Student: Which surface of the target does the binder cover? The target is glucose 1-dehydrogenase from Actinomycetes: MSDRLHGKVALITGGASGIGAGTARRFVSEGARVVIADLQVGAGEALAAELGSAAVFVHTDVTEESNIAAAVDAAVEQFDHLDVMFNNAGIMGAMGPIAKLRSEDVDITFAVNLRATLLGMKHAARVMIPRRKGVILSTSSPAGVMGGVGPHAYSATKAGIIGLTQSVAAELRPHGIRVNAVIPGAVVSAMTADLTAGGADDIDGARASLGRTALMNRPGTPEDIAAAALYLVSDEAAFVTGIALPVDAGMTRAGGTAPFSTGRYEEPSSVLHAGLRG

The starting design is a 67-residue minibinder: STVKEDLLKFTKKLLKEYEKKDQKNPTNKFIVEILEDLIEYLKKNPATPVTIFVVVMTLNAILEGKV

This is the structural model for those sequences.
Amino acid sequence: MSDRLHGKVALITGGASGIGAGTARRFVSEGARVVIADLQVGAGEALAAELGSAAVFVHTDVTEESNIAAAVDAAVEQFDHLDVMFNNAGIMGAMGPIAKLRSEDVDITFAVNLRATLLGMKHAARVMIPRRKGVILSTSSPAGVMGGVGPHAYSATKAGIIGLTQSVAAELRPHGIRVNAVIPGAVVSAMTADLTAGGADDIDGARASLGRTALMNRPGTPEDIAAAALYLVSDEAAFVTGIALPVDAGMTRAGGTAPFSTGRYEEPSSVLHAGLRG
Amino acid sequence: STVKEDLLKFTKKLLKEYEKKDQKNPTNKFIVEILEDLIEYLKKNPATPVTIFVVVMTLNAILEGKV
């Protein structure tokens, strides 16, 4: 049985739901202890109870630096140290045409998604540098690397997380600390027996339909993201720092469907020699 | 049924649930507007991986209280 995070201590912001909760469960199953930092008290406490002595919940508003600092301190106080900081909290935030965005909505989006990630890196580094050991992971988005897939302020914050990852990785490398990001694609979380009267059939139908999109013939799940997060924070990734890893079934990097390997080209053919004779 | 049809059905069902909530709460009103916009977006666009990502991301944000 796998034990890839044995004795490791992780803090996950946005850890009470979705990708965060899936990652918390996966890390505990791999031998980690986890601080679940989230605004959602009910869901967070329920998840900590599910995970038993391996997890604690800390009510955390990531827009307040003191809350981020306290969540990091809780990991050290409860579990002796911090090995993994996963800056996963986020919102879609401000919406609308660029000419009409309200600056206060932009400020909130930046505060939750980008400022909080930077401050999570700050406070993780504060406790990791003296130990010369640690991994910082952050959640970006396809909206950070391509146009037309997210609101404008959100997209700016998710691109900014990639820049922060590179910049902070360069500083922290001499201290033995790695810094990476994940770029999750379309992830079907539990969307959601709790809010619909329709039950599992509606969710399973949506999952089956998403599987027919030709991107790996199945939907993405929180567990797919958790598996990538696990690799990146494990000692197996010791030579990996400064990257933003797409976990999106090729959506951002391999979405094109050029015709040169299908149809008439499925049979062996000669080499195209354009322009050499003419 | 197609992925577009299934996402439309789910989004419309969720819209009906949010229409039942107190519309004087600006968050509930905003969510109703987002869901209406997603329905129009799905109707106007082919079911590409990008279209599906946009819809799924937005629905996840609503359901997780992250709007």

Tutor: It covers a largely nonpolar patch of loops and helices. Its third helix lies across target Met92, Val149 and Gly185 to Val187, while its first sits near target Met191 and Ser209. All structures and binding effects here are computed, and none has been checked by experiment. Each variant is compared with the reference, the best design so far.

Student: What do Val56 to Ile and Glu64 to Asn do in the binder's third helix?

Tutor: Predicted binding is about the same. Position 56 trades target Leu210 for Val188, one nonpolar partner for another. Position 64 loses its hydrogen bond to target Ser189, and binder Asp6 its salt bridge to target Arg212. Neither mutation is kept.

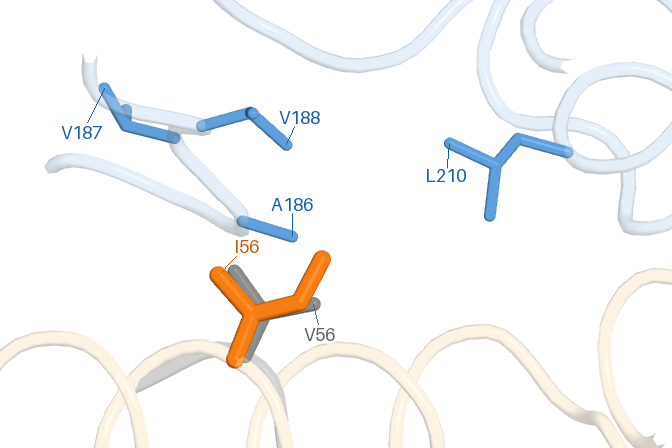
Val56 to Ile near target Val188 and Leu210, with the old side chain gray, the new one orange and target residues blue. Each close-up shows one of several predicted models, with close polar atoms joined by dashes; the discussion ignores those that don't recur across predictions.

Student: And Lys9 to Gln, in the first helix?

Tutor: The prediction hardly moves. Lysine only grazes target Asp202, so there seems little to lose, and glutamine finds no lasting partner. Lys9 stays.

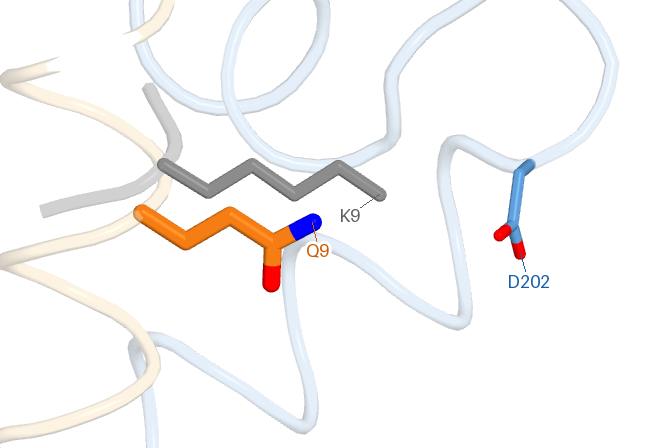
Lys9 to Gln beside target Asp202.

Student: What about Glu64 to Arg?

Tutor: It is predicted to bind similarly. A hydrogen bond to the backbone of target Gly90 replaces the one to Ser189, and binder Lys13 gains contact with target Ala197. Either charge seems acceptable here, and the reference stands.

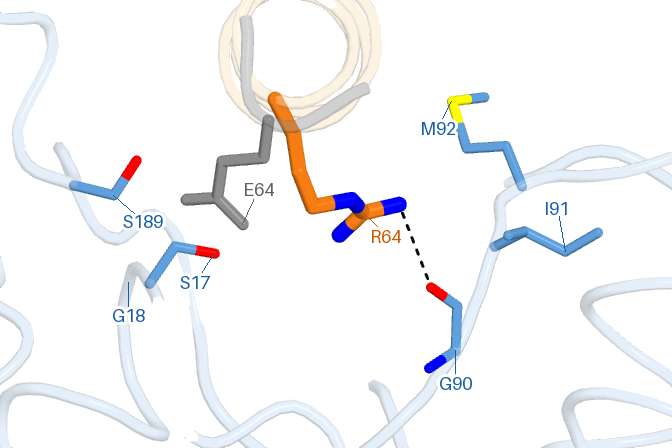
Glu64 to Arg near target Gly90 and Ser189.

Student: How does Phe53 to Gln fare, in the third helix?

Tutor: Expected binding is essentially level. Glutamine gives up target Pro142 and Val149, retains Gly185, Ala186 and Met251, and hydrogen-bonds to the Ala186 backbone. That bond may offset the lost nonpolar contact. Phe53 remains.

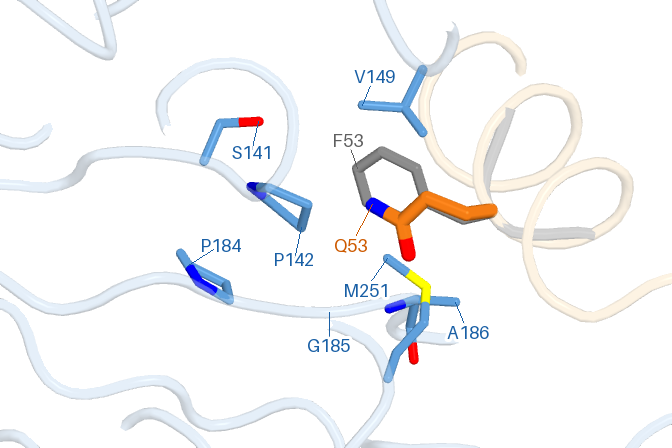
Phe53 to Gln among target Pro142, Val149, Ala186 and Met251.

Student: And Met57 to Phe, a turn further along?

Tutor: This variant is predicted to bind better and becomes the reference. Like methionine, phenylalanine rests against target Met92 and Tyr154, but it also reaches Pro151. A broad, rigid ring probably fills this nonpolar site more fully.

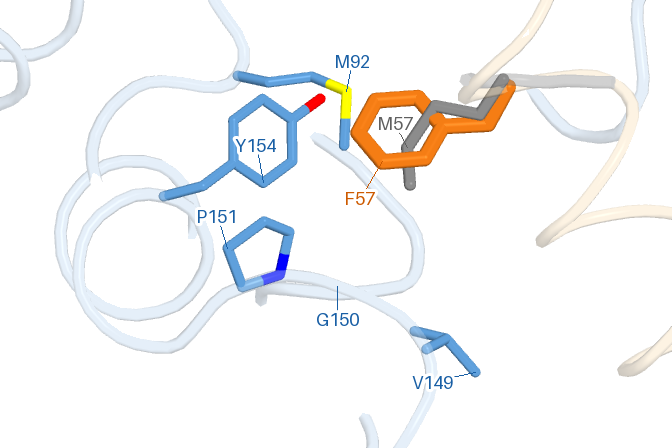
Met57 to Phe with target Met92, Pro151 and Tyr154.

Student: What happens with Leu7 to Lys and Ala61 to Asp?

Tutor: Predicted binding is far worse, and both are dropped. Leu7 in the reference meets target Leu210, and Ala61 meets target Met92. The variant has no reliable placement, so its contacts are unknown. Burying charge against nonpolar partners is plausibly costly, but either mutation could be responsible.

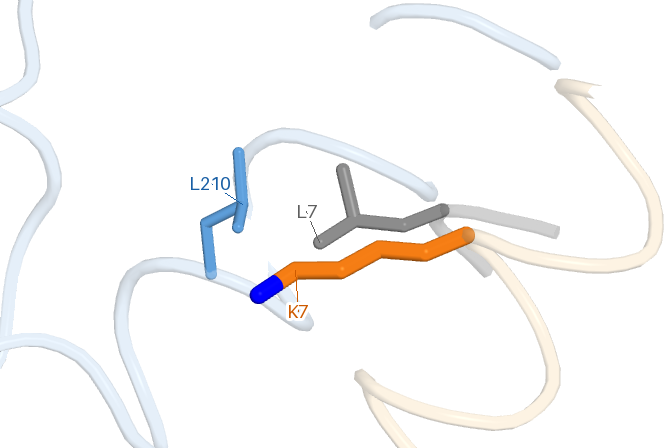
Leu7 to Lys near target Leu210, with the variant overlaid on the earlier design's pose.

Student: How about Leu63 to Phe with Glu64 to Arg?

Tutor: The pair is predicted to bind worse and is discarded. Position 63 holds target Leu195 but loses Met191, arginine only brushes target Ser17 and Gly90, and binder Lys66 loses its backbone hydrogen bond to target Met92. Arginine alone was tolerated on the earlier reference, which casts suspicion on phenylalanine.

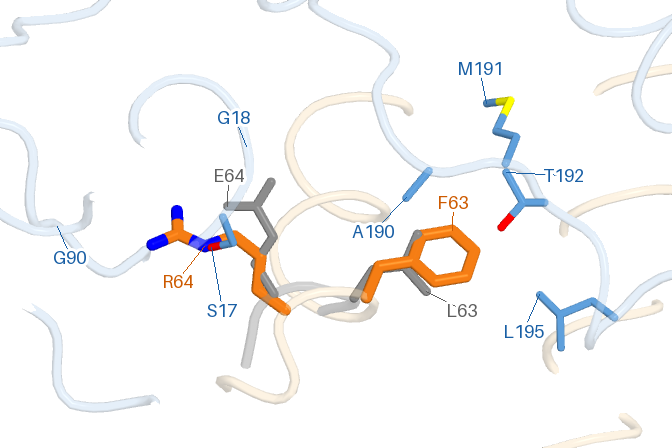
Leu63 to Phe and Glu64 to Arg near target Ser17, Gly90, Met191 and Leu195.

Student: And Phe53 to Leu with Lys66 to Arg, in the binder's tail?

Tutor: Binding is expected to be much worse, so neither is kept. Leucine retains all of phenylalanine's partners. Arginine preserves the backbone bond to target Met92 but loses Ile91, and binder Val3 leaves target Leu210. These modest shifts don't explain so large a drop or single out a mutation.

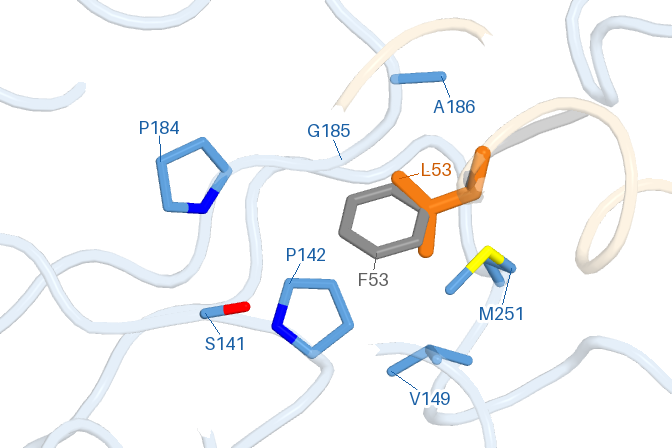
Phe53 to Leu among target Pro142, Val149, Ala186 and Met251.

Student: What of Leu14 to Ala, in the first helix, with Phe57 to Tyr?

Tutor: Together they are predicted to bind worse, and the reference holds. Alanine still touches target Leu195, though it offers less surface. Tyrosine keeps target Met92 and Tyr154, hydrogen-bonding to the latter, but loses Pro151. Either change could reduce nonpolar burial.

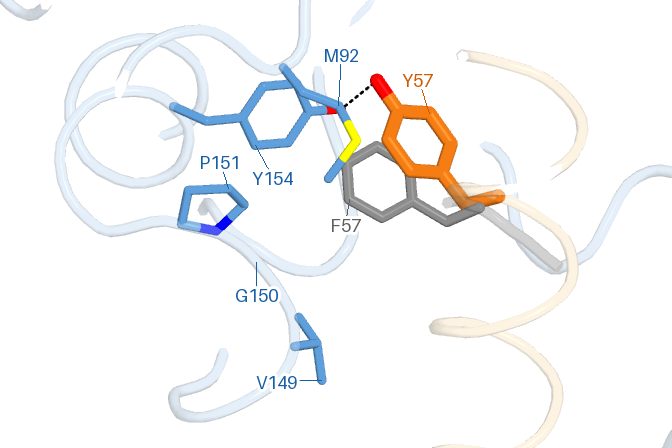
Phe57 to Tyr with target Met92, Pro151 and Tyr154.

Student: And Val67 to Thr, at the binder's C-terminus?

Tutor: There is no real change in predicted binding. Valine skims target Gly93 and Met95, while threonine makes a backbone-to-backbone hydrogen bond with Gly93, perhaps worth little on a mobile tail. Val67 stays.

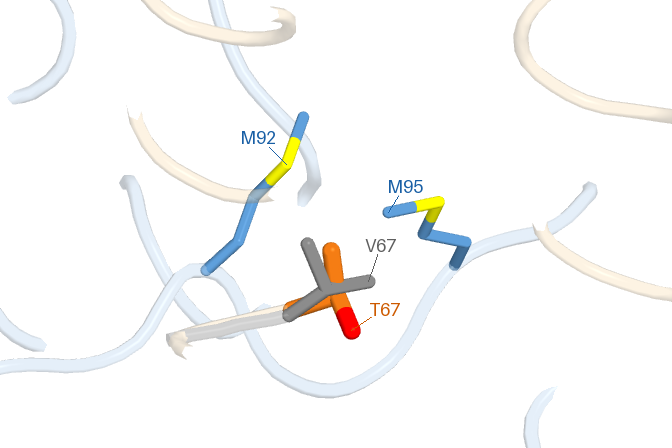
Val67 to Thr near target Met92 and Met95.

Student: What do Val3 to Pro and Glu33 to Ala do?

Tutor: They are predicted to bind better as a pair, and both enter the reference. Valine touches target Ser209, Leu210 and Thr213, whereas proline touches Arg212 and Thr213. Position 33, in the second helix, has no consistent target partner either way. Proline can suit the start of a helix and alanine favors helices, so either might steady the binder.

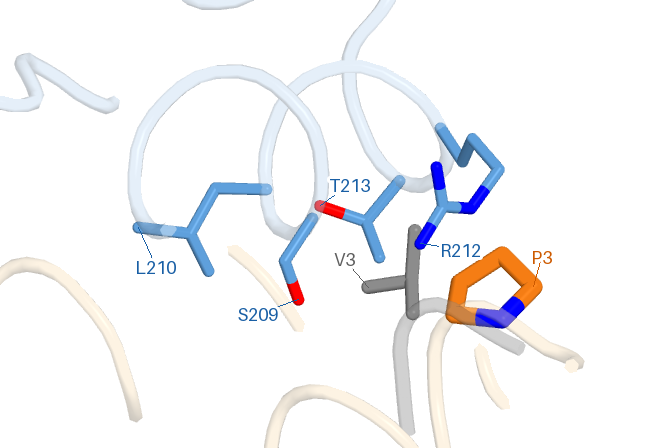
Val3 to Pro beside target Ser209, Leu210, Arg212 and Thr213.

Student: How does Phe53 to Trp do?

Tutor: It is predicted to bind far worse and is set aside. Tryptophan meets the same target residues, including Pro142, Val149 and Met251, so the contacts alone give no reason. Since the smaller glutamine was tolerated, the larger ring may crowd the site.

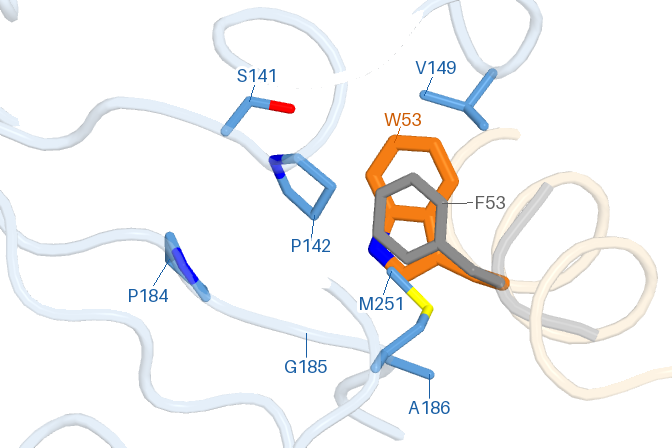
Phe53 to Trp among target Pro142, Val149, Ala186 and Met251.

Student: And Val50 to Ile, early in the third helix?

Tutor: Computed binding is comparable, so Val50 remains. Isoleucine settles against target Met146 and Met251, which valine only grazes. Losses elsewhere may cancel that gain, including binder Ile52's contact with target Thr213 and the Asp6 salt bridge.

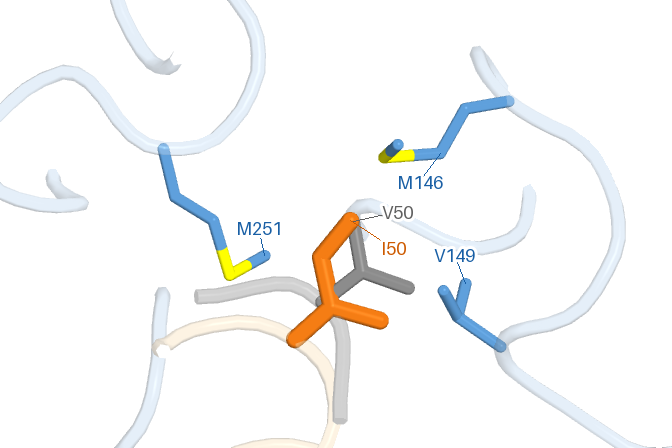
Val50 to Ile near target Met146, Val149 and Met251.

Student: What about Leu63 to Phe alone?

Tutor: Predicted binding is worse, so leucine stays. It nestles against target Ala190, Met191 and Asp194, while phenylalanine keeps Met191 and shifts toward Leu195. Both variants with this ring fare worse, suggesting that it fits this helical surface poorly.

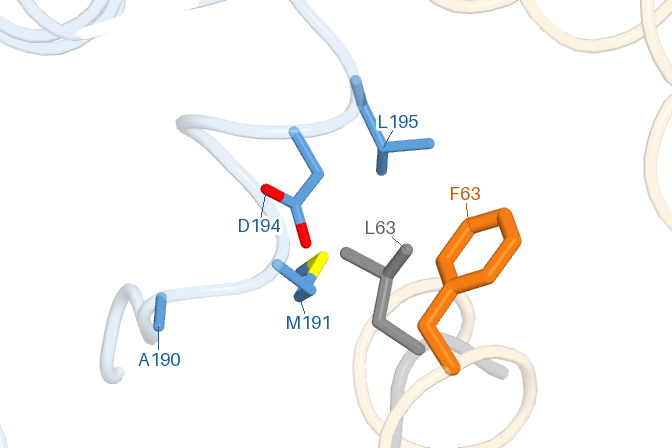
Leu63 to Phe beside target Ala190, Met191, Asp194 and Leu195.

Student: And Val54 to Lys, in the third helix?

Tutor: The variant is predicted to bind much worse and is dropped. Lysine keeps valine's contact with target Val149 and adds a hydrogen bond to the Gly148 backbone. That bond probably cannot repay the cost of drawing a charge out of water.

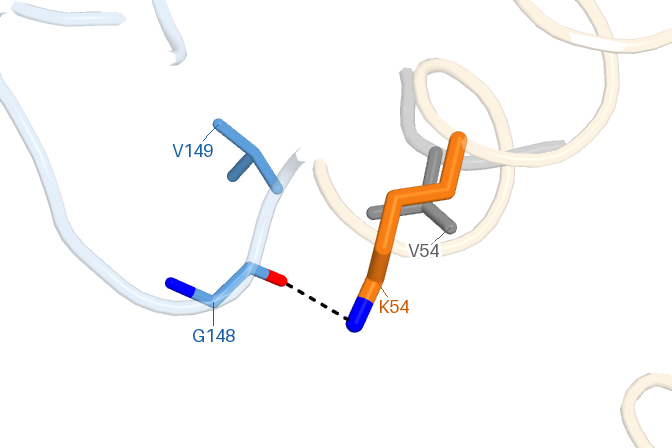
Val54 to Lys with target Gly148 and Val149.

Student: What does Asp6 to Pro do in the first helix?

Tutor: It is predicted to bind better and is kept. Proline forfeits the salt bridge to target Arg212, retains Ser209 and adds Ala206. Binder Thr2 gains a backbone hydrogen bond to Ser209, and binder Pro49 and Val50 meet target Met251, suggesting that the binder settles more snugly.

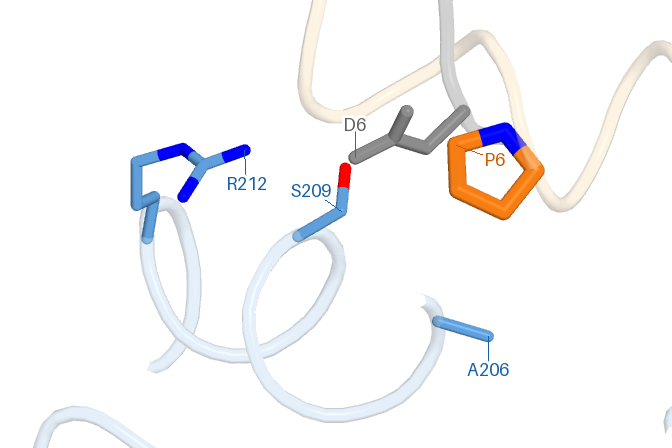
Asp6 to Pro near target Ala206, Ser209 and Arg212.

Student: Which design is best overall?

Tutor: That one, combining Val3 to Pro, Asp6 to Pro, Glu33 to Ala and Met57 to Phe. It is predicted to bind far better than the start, with a confidently modeled interface: STPKEPLLKFTKKLLKEYEKKDQKNPTNKFIVAILEDLIEYLKKNPATPVTIFVVVFTLNAILEGKV

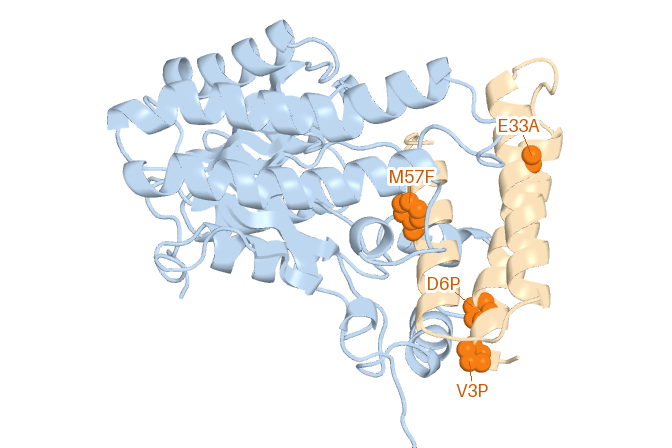
The final complex, with the target pale blue, the binder pale orange and side chains that differ from the start as orange spheres.

Student: So what does this target want from a binder?

Tutor: The predictions favor a mostly nonpolar third helix: Phe57 against target Met92, Pro151 and Tyr154, Val54 against Val149, Leu63 against Met191, and Phe53, or glutamine there, beside Ala186 and Met251. Binder Asn60 and Lys66 hydrogen-bond to the target backbone in both the starting and final designs, though their worth is not isolated.

In the first helix, the predictions favor Pro6 against target Ala206 and Ser209 over a salt bridge, and Pro3 together with the second helix's Ala33. Binder positions 9, 50, 64 and 67 tolerate the replacements tried. The predictions argue against tryptophan at 53, lysine at 54, phenylalanine at 63, and charges at 7 and 61 together. They also disfavor Leu53 paired with Arg66, and Ala14 paired with Tyr57. Close nonpolar fit appears to matter more here than extra hydrogen bonds.